The nanobody covers a mostly helical surface of the phosphocarrier protein HPr from Lentisphaera, where a hydrophobic patch is bordered by loop histidines and charged side chains.

Target sequence: MYTIDATVNNIHGIHCRPSSAIVKGAKSFESSITVNADGQTANLTNILELISLGLPQGASVSISAEGSDEEAAAKKIAELFEEIYDYPDK

Starting nanobody: QVQLQESGGGLVQAGGSLRLSCAASGTISSVVEDGWYRQAPGKERELVASILLSGNERYADSVKGRFTISRDNAKNTVYLQMNSLKPEDTAVYYCAVWQLNTDDSSDLLEYWGQGTQVTVSS

This is the structural model for those sequences.
């Protein structure tokens, strides 16, 4: 099992657009991936579980992957959590 | 199958108000998020407001306190009330809907409207 921390950078948090990107990213790996935030967990095979975490900008998450590609999976998912999906209107 | 029809756009003086409507029809199921986005010429499409299944609302900083999103579930319609309009609010406004894919719990179905023009004159 490989575990990595990430911080949500998107100004509107992890809503449907970021969640779709994250779950699609998880499908490319063989590892089982779970996300923990404030004692709640989401399995990345269920997009509603991820959305239901209600992650705002600045939220800390713990990403755990277990499988043959666990390190690559966890690192990629961390990148996706930190990605910008909504741009400021300046 | 879901079709989104925006209405309520137009030309308005600065300081005025408009109310946009987005009526959804077709095979409507478990809506997860309704949103209003806008795109001005030469700019990227940006989130204006969204409302989640939980009822939580999000707003762009530039519209907070002036715009209000709401949803009428009985009519499958989402609204954007735009008050104290400014010339920088001029854009094409699009509604978007995300629904659960009942065949695949790892997927969302994403639908967009055709857009409605909002023009705010100074």
């Amino acid at each position: 099992m490989y575990t990595i921390d990430a911080t949500v950078n998107n100004i509107h948090g992890i809503h449907c657009r970021p969640s779709s990107a994250i779950v699609k990213g998880a499908k490319s790996f063989e590892s089982s991936i779970t996300v923990n935030a404030d004692g709640q967990t989401a399995n990345l095979t269920n997009i509603l579980e991820l959305i239901s975490l209600g992650l705002p900008q600045g939220a800390s998450v713990s990403i755990s992957a277990e499988g043959s590609d666990e390190e690559a999976a966890a690192k990629k998912i961390a990148e996706l959590f930190e990605e910008i999906y909504d741009y400021p209107d300046k | 199958q879901v079709q989104l029809q925006e209405s309520g756009g137009g030309l308005v003086q600065a300081g005025g108000s408009l109310r946009l409507s987005c009526a959804a029809s077709g095979t409507i199921s478990s809506v997860v998020e309704d949103g209003w986005y806008r795109q001005a010429p030469g700019k990227e499409r940006e989130l204006v407001a969204s409302i989640l299944l939980s009822g939580n609302e999000r707003y762009a900083d530039s519209v907070k306190g002036r715009f209000t999103i709401s949803r009428d579930n009985a009519k499958n319609t989402v609204y954007l009330q735009m008050n104290s309009l400014k010339p920088e609010d001029t854009a094409v406004y699009y509604c978007a809907v995300w629904q659960l894919n009942t065949d695949d719990s790892s997927d969302l179905l994403e639908y967009w409207g055709q857009g409605t023009q909002v023009t705010v004159s100074s």

Every structure and every effect on binding described here is computed by a predictive model, not measured. Numbering is sequential along each chain rather than by an antibody scheme. Target residues are marked HPr, and all others belong to the nanobody. Each mutant is built on and compared with the baseline, the best design so far, which changes only when a mutant improves on it.

## Ser105 to Lys

Ser105 in CDR3 hydrogen-bonds to the backbone of HPr Thr45 and Ile47. The predicted binding outlook for lysine is neutral. It keeps the backbone-to-backbone bond with HPr Ile47 and rests against HPr Asn46, perhaps offsetting the other bond's loss.

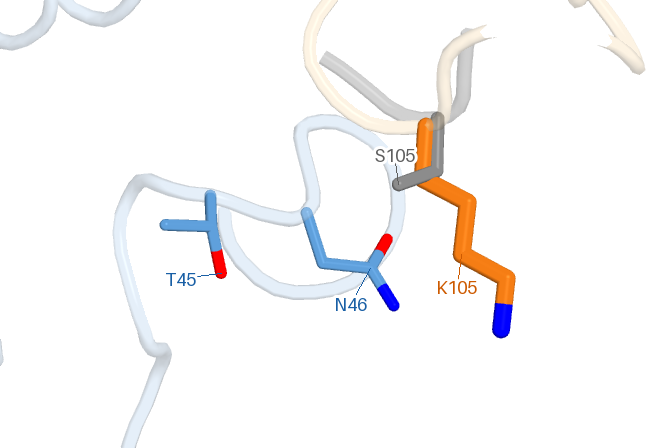
Ser105 (gray) to Lys (orange), with HPr Thr45 and Asn46 (blue). The close-ups each come from a single predicted structure, whose polar contacts are dashed; the description keeps to bonds found in a majority of the models.

## Leu108 to His

Leu108 in CDR3 lies against HPr Cys16 and Ile47. Were the binder to take on histidine, the expected result would be a loss of binding. No reliable complex emerges, possibly because a polar ring suits this hydrophobic patch poorly.

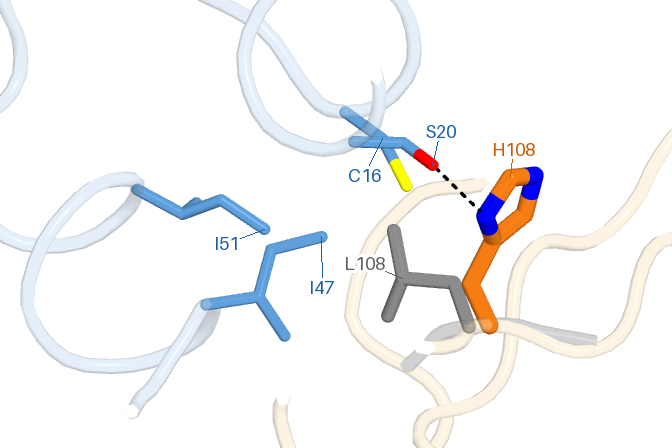
Leu108 to His, with HPr Cys16 and Ile47.

## Glu33 to Tyr

Glu33 in CDR1 nestles against HPr His15 and Cys16, hydrogen-bonding to the histidine and the cysteine's backbone. The model says tyrosine weakens the interface. The binder's placement becomes uncertain, and a bulky ring probably cannot reproduce the carboxylate's bonds.

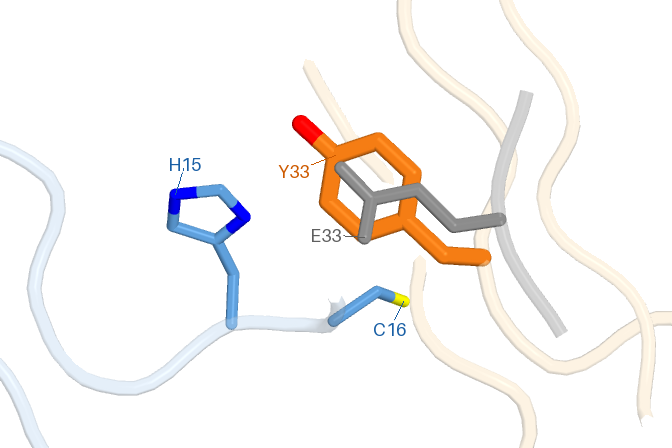
Glu33 to Tyr, with HPr His15 and Cys16.

## Ser106 to Leu

Ser106 in CDR3 hydrogen-bonds to HPr Lys27 and touches HPr Thr45. The computed outlook for leucine is negative. The model finds no dependable arrangement, perhaps because leucine is larger and lacks the hydroxyl.

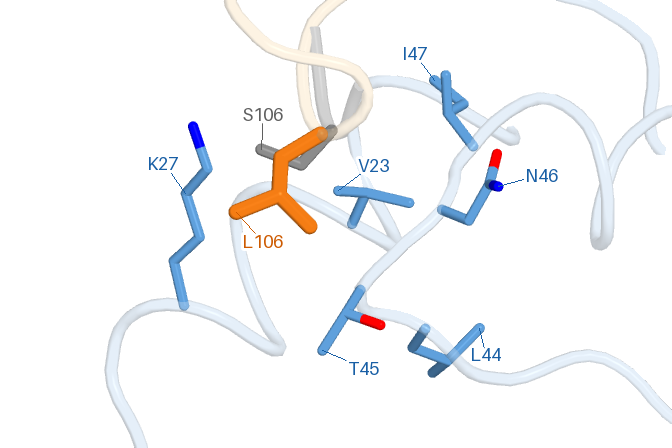
Ser106 to Leu, with HPr Val23, Lys27 and Thr45.

## Tyr59 to Leu

Tyr59 in CDR2 only grazes HPr His12. With leucine, binding would be expected to stay about the same. The contact remains marginal, suggesting that the ring contributes little, while Ser106 gains a backbone bond to HPr Thr45.

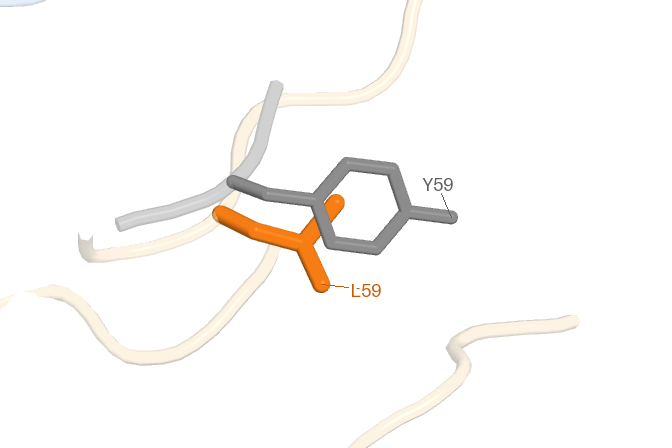
Tyr59 to Leu, with no HPr residue close enough to draw.

## Arg58 to Ile

Arg58 in CDR2 lies against HPr His12 and His15 and hydrogen-bonds to the former's backbone. The model says isoleucine strengthens the interface, and this mutant becomes the baseline. Both histidine contacts survive without the hydrogen bond, so compact nonpolar packing seems to serve better than a flexible, charged chain.

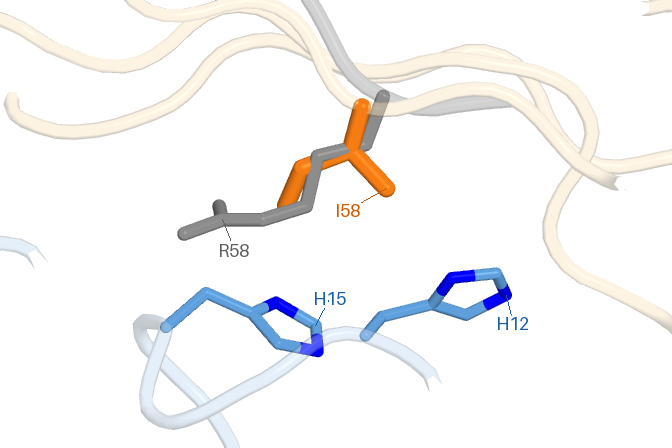
Arg58 to Ile, with HPr His12 and His15.

## Ser106 to Asp

Ser106 still hydrogen-bonds to HPr Lys27. The predicted outlook for aspartate is negative. This is despite a salt bridge to that lysine and contact with HPr Val23 and Thr45. The contacts do not explain the loss, though crowding or partial burial of a charge might.

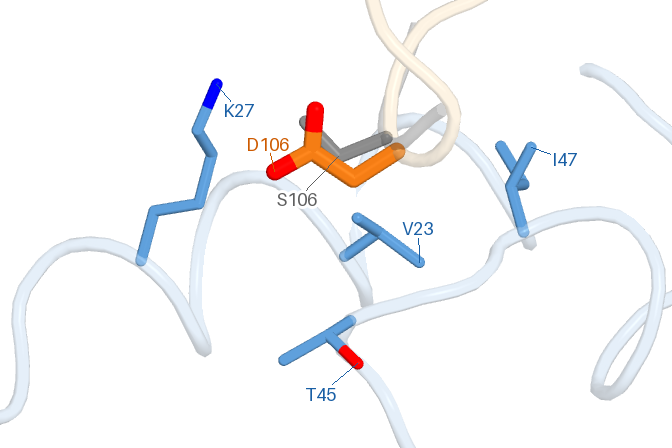
Ser106 to Asp, with HPr Val23, Lys27 and Thr45.

## Leu53 to Phe

Leu53 in CDR2 just brushes HPr Leu48. Were it phenylalanine, predicted binding would improve, so the mutation joins the baseline. The ring settles against that leucine, probably covering hydrophobic surface that the smaller side chain scarcely reaches.

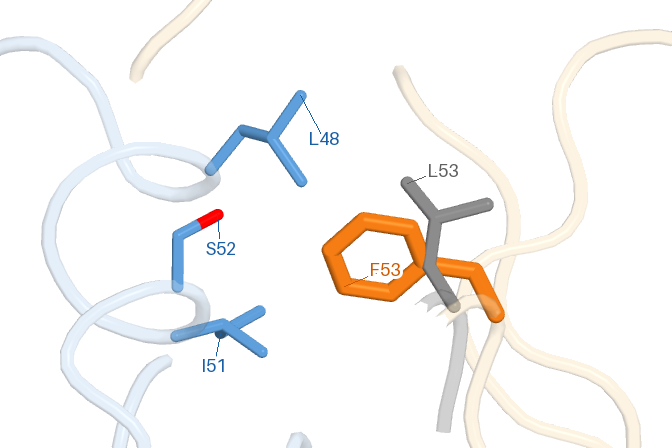
Leu53 to Phe, with HPr Leu48, Ile51 and Ser52.

## Glu110 to Leu

Glu110 in CDR3 has no consistent contact with HPr. According to the model, leucine strengthens the interface, and it is carried forward. It makes no stable contact either, and Ser106 loses a backbone bond to HPr Thr45, leaving the gain unexplained.

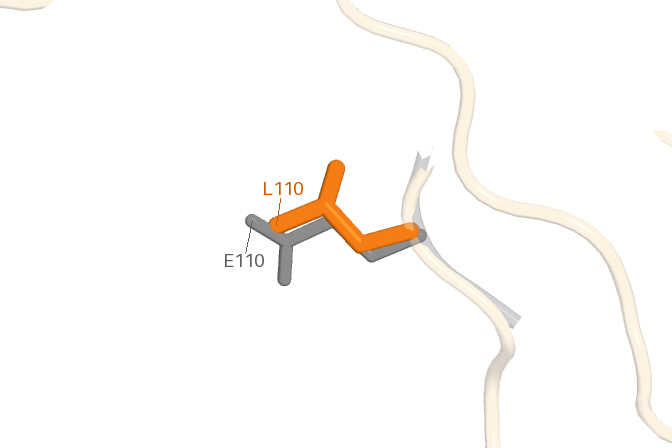
Glu110 to Leu, with no HPr residue close enough to draw.

## Mutations at 33, 59, 105 and 106

This mutant combines Glu33 to Asp, Tyr59 to Phe, Ser105 to Asn and Ser106 to Thr. In the baseline, Glu33 bonds to HPr His15 and Cys16, Tyr59 skims HPr His12, and the serines engage HPr Lys27, Thr45 and Ile47. The computed outlook is strongly negative.

Asp33 still touches HPr Cys16 but loses both hydrogen bonds, and Asn105 keeps only the bond to HPr Ile47. Phe59 stays peripheral, while Thr106 retains serine's contacts and adds HPr Val23. Elsewhere, Val32 leaves HPr Ile51 and Leu52 leaves HPr His15. Aspartate's shorter reach is a plausible cause, but no mutation is isolated.

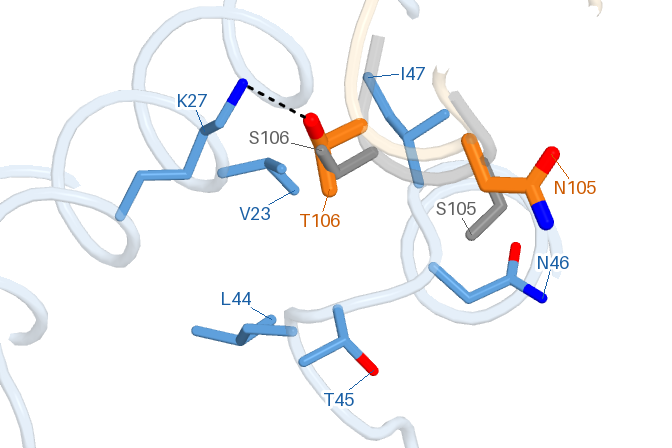
Ser105 to Asn and Ser106 to Thr, with HPr Lys27, Thr45 and Ile47.

## Ser105 to Lys, revisited

On the current baseline, Ser105 again bonds to HPr Thr45 and Ile47. Lysine would bring no appreciable change in predicted binding. As before, it trades the first bond for contact with HPr Asn46, apparently an even exchange.

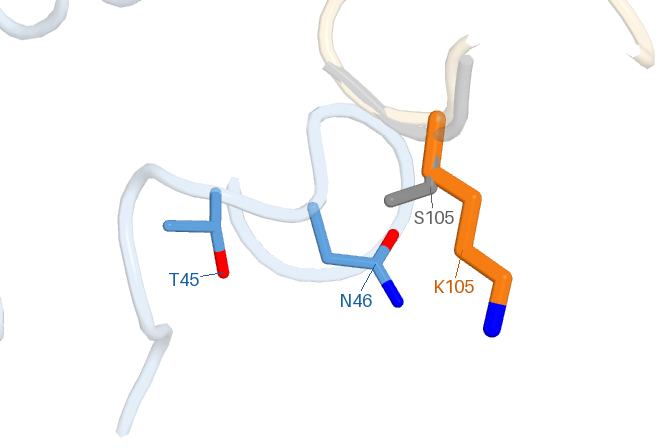
Ser105 to Lys, with HPr Thr45 and Asn46.

## Glu33 to Trp

Glu33 holds its hydrogen bonds to HPr His15 and Cys16. The model says tryptophan greatly weakens the interface. It finds no lasting contact and the binder shifts, separating Val32 from HPr Ile51, Phe53 from HPr Leu48 and Ile58 from HPr His15. Together with the tyrosine and aspartate mutants, this suggests that both glutamate's length and its carboxylate matter.

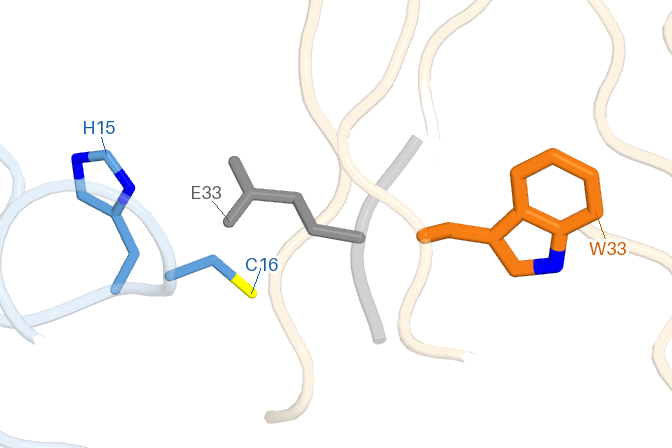
Glu33 to Trp, with HPr His15 and Cys16.

## Leu108 to Thr

Leu108 sits on HPr Cys16 and Ile47. The predicted outlook for threonine is strongly negative. Both contacts persist, while HPr Ile51 exchanges Val32 for Phe53, so contacts alone explain little. As with histidine, a polar side chain probably covers this patch less well.

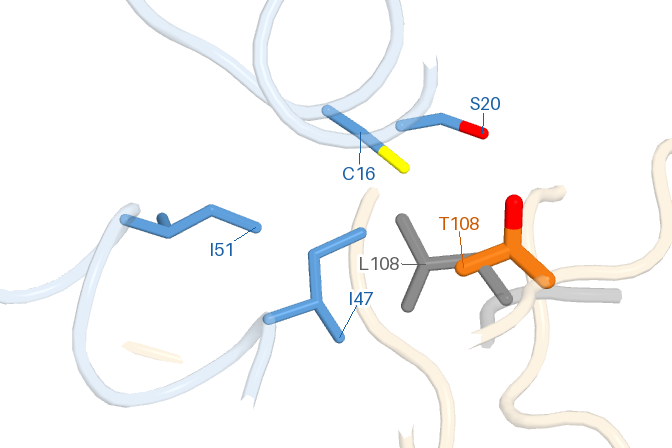
Leu108 to Thr, with HPr Cys16, Ile47 and Ile51.

## Ser30 to Asn

Ser30 in CDR1 makes no persistent contact with HPr. Were it asparagine, binding would be expected to remain much the same. The new side chain also finds no partner on HPr, which probably explains the tolerance.

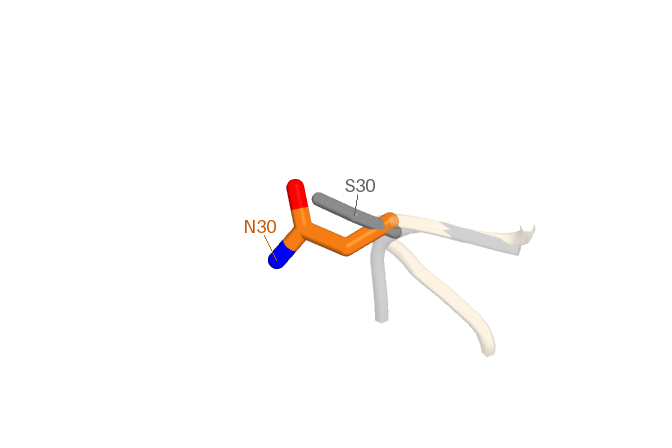
Ser30 to Asn, with no HPr residue close enough to draw.

## Mutations at 30, 34, 54 and 57

Ser30 to Asn and Asp34 to Ser in CDR1 accompany Ser54 to Thr and Glu57 to Ile in CDR2. None of the original residues consistently touches HPr. The model says the set strengthens the interface, and all four enter the baseline.

Only Thr54 reaches the target, grazing HPr Ser52, while Phe53 replaces Val32 against HPr Ile51. Ser30 to Asn is neutral alone, which points toward the other mutations or their combination, but none can be credited individually.

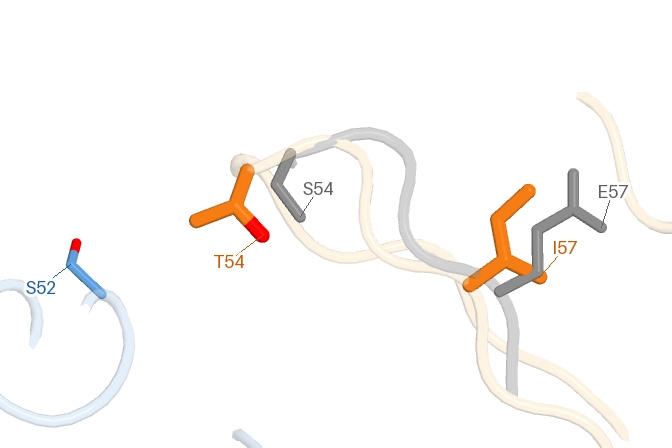
Ser54 to Thr and Glu57 to Ile, with HPr Ser52.

## Ser105 to Lys on the updated baseline

Ser105 retains its bonds to HPr Thr45 and Ile47. The computed outlook for lysine is again neutral, so serine stays. Lysine swaps the first bond for contact with HPr Asn46, and Ser62 loses its packing against HPr Asp89. The surviving main-chain bond to HPr Ile47 may matter more than the side chain.

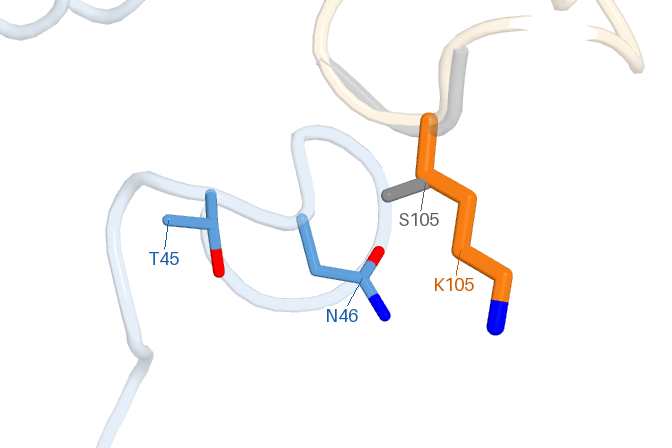
Ser105 to Lys, with HPr Thr45 and Asn46.

## The resulting design

The best design carries Ser30 to Asn, Asp34 to Ser, Leu53 to Phe, Ser54 to Thr, Glu57 to Ile, Arg58 to Ile and Glu110 to Leu. Its predicted binding is far better than the starting nanobody's, and its interface is modelled with confidence.

Final sequence: QVQLQESGGGLVQAGGSLRLSCAASGTISNVVESGWYRQAPGKERELVASILFTGNIIYADSVKGRFTISRDNAKNTVYLQMNSLKPEDTAVYYCAVWQLNTDDSSDLLLYWGQGTQVTVSS

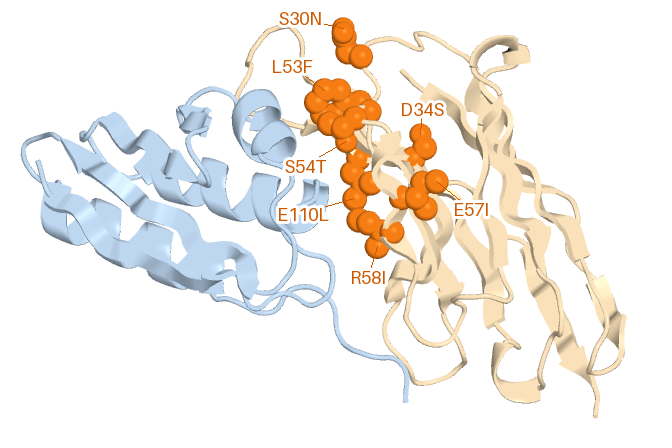
The final complex, with HPr in pale blue, the nanobody in pale orange and the mutated side chains as orange spheres.

The predictions favor keeping glutamate at 33 to bond with HPr His15 and Cys16, leucine at 108 to cover HPr Cys16 and Ile47, and a small serine at 106 beside HPr Lys27. Around these, they reward nonpolar packing, with isoleucine at 58 against HPr His12 and His15 and phenylalanine at 53 against HPr Leu48 and Ile51.

The modelled interface also rests on untested positions: Trp98 on HPr Cys16 and Arg17, Val32 and Leu100 on HPr Leu48, and salt bridges from Asp104 to HPr Lys27 and from Arg38 to HPr Asp89. Positions 30, 59 and 105 tolerate the single mutations tried, and leucine is favored at 110 for no evident reason. The predictions argue against aromatic rings at 33, polar residues at 108 and larger side chains at 106, even one that adds a salt bridge.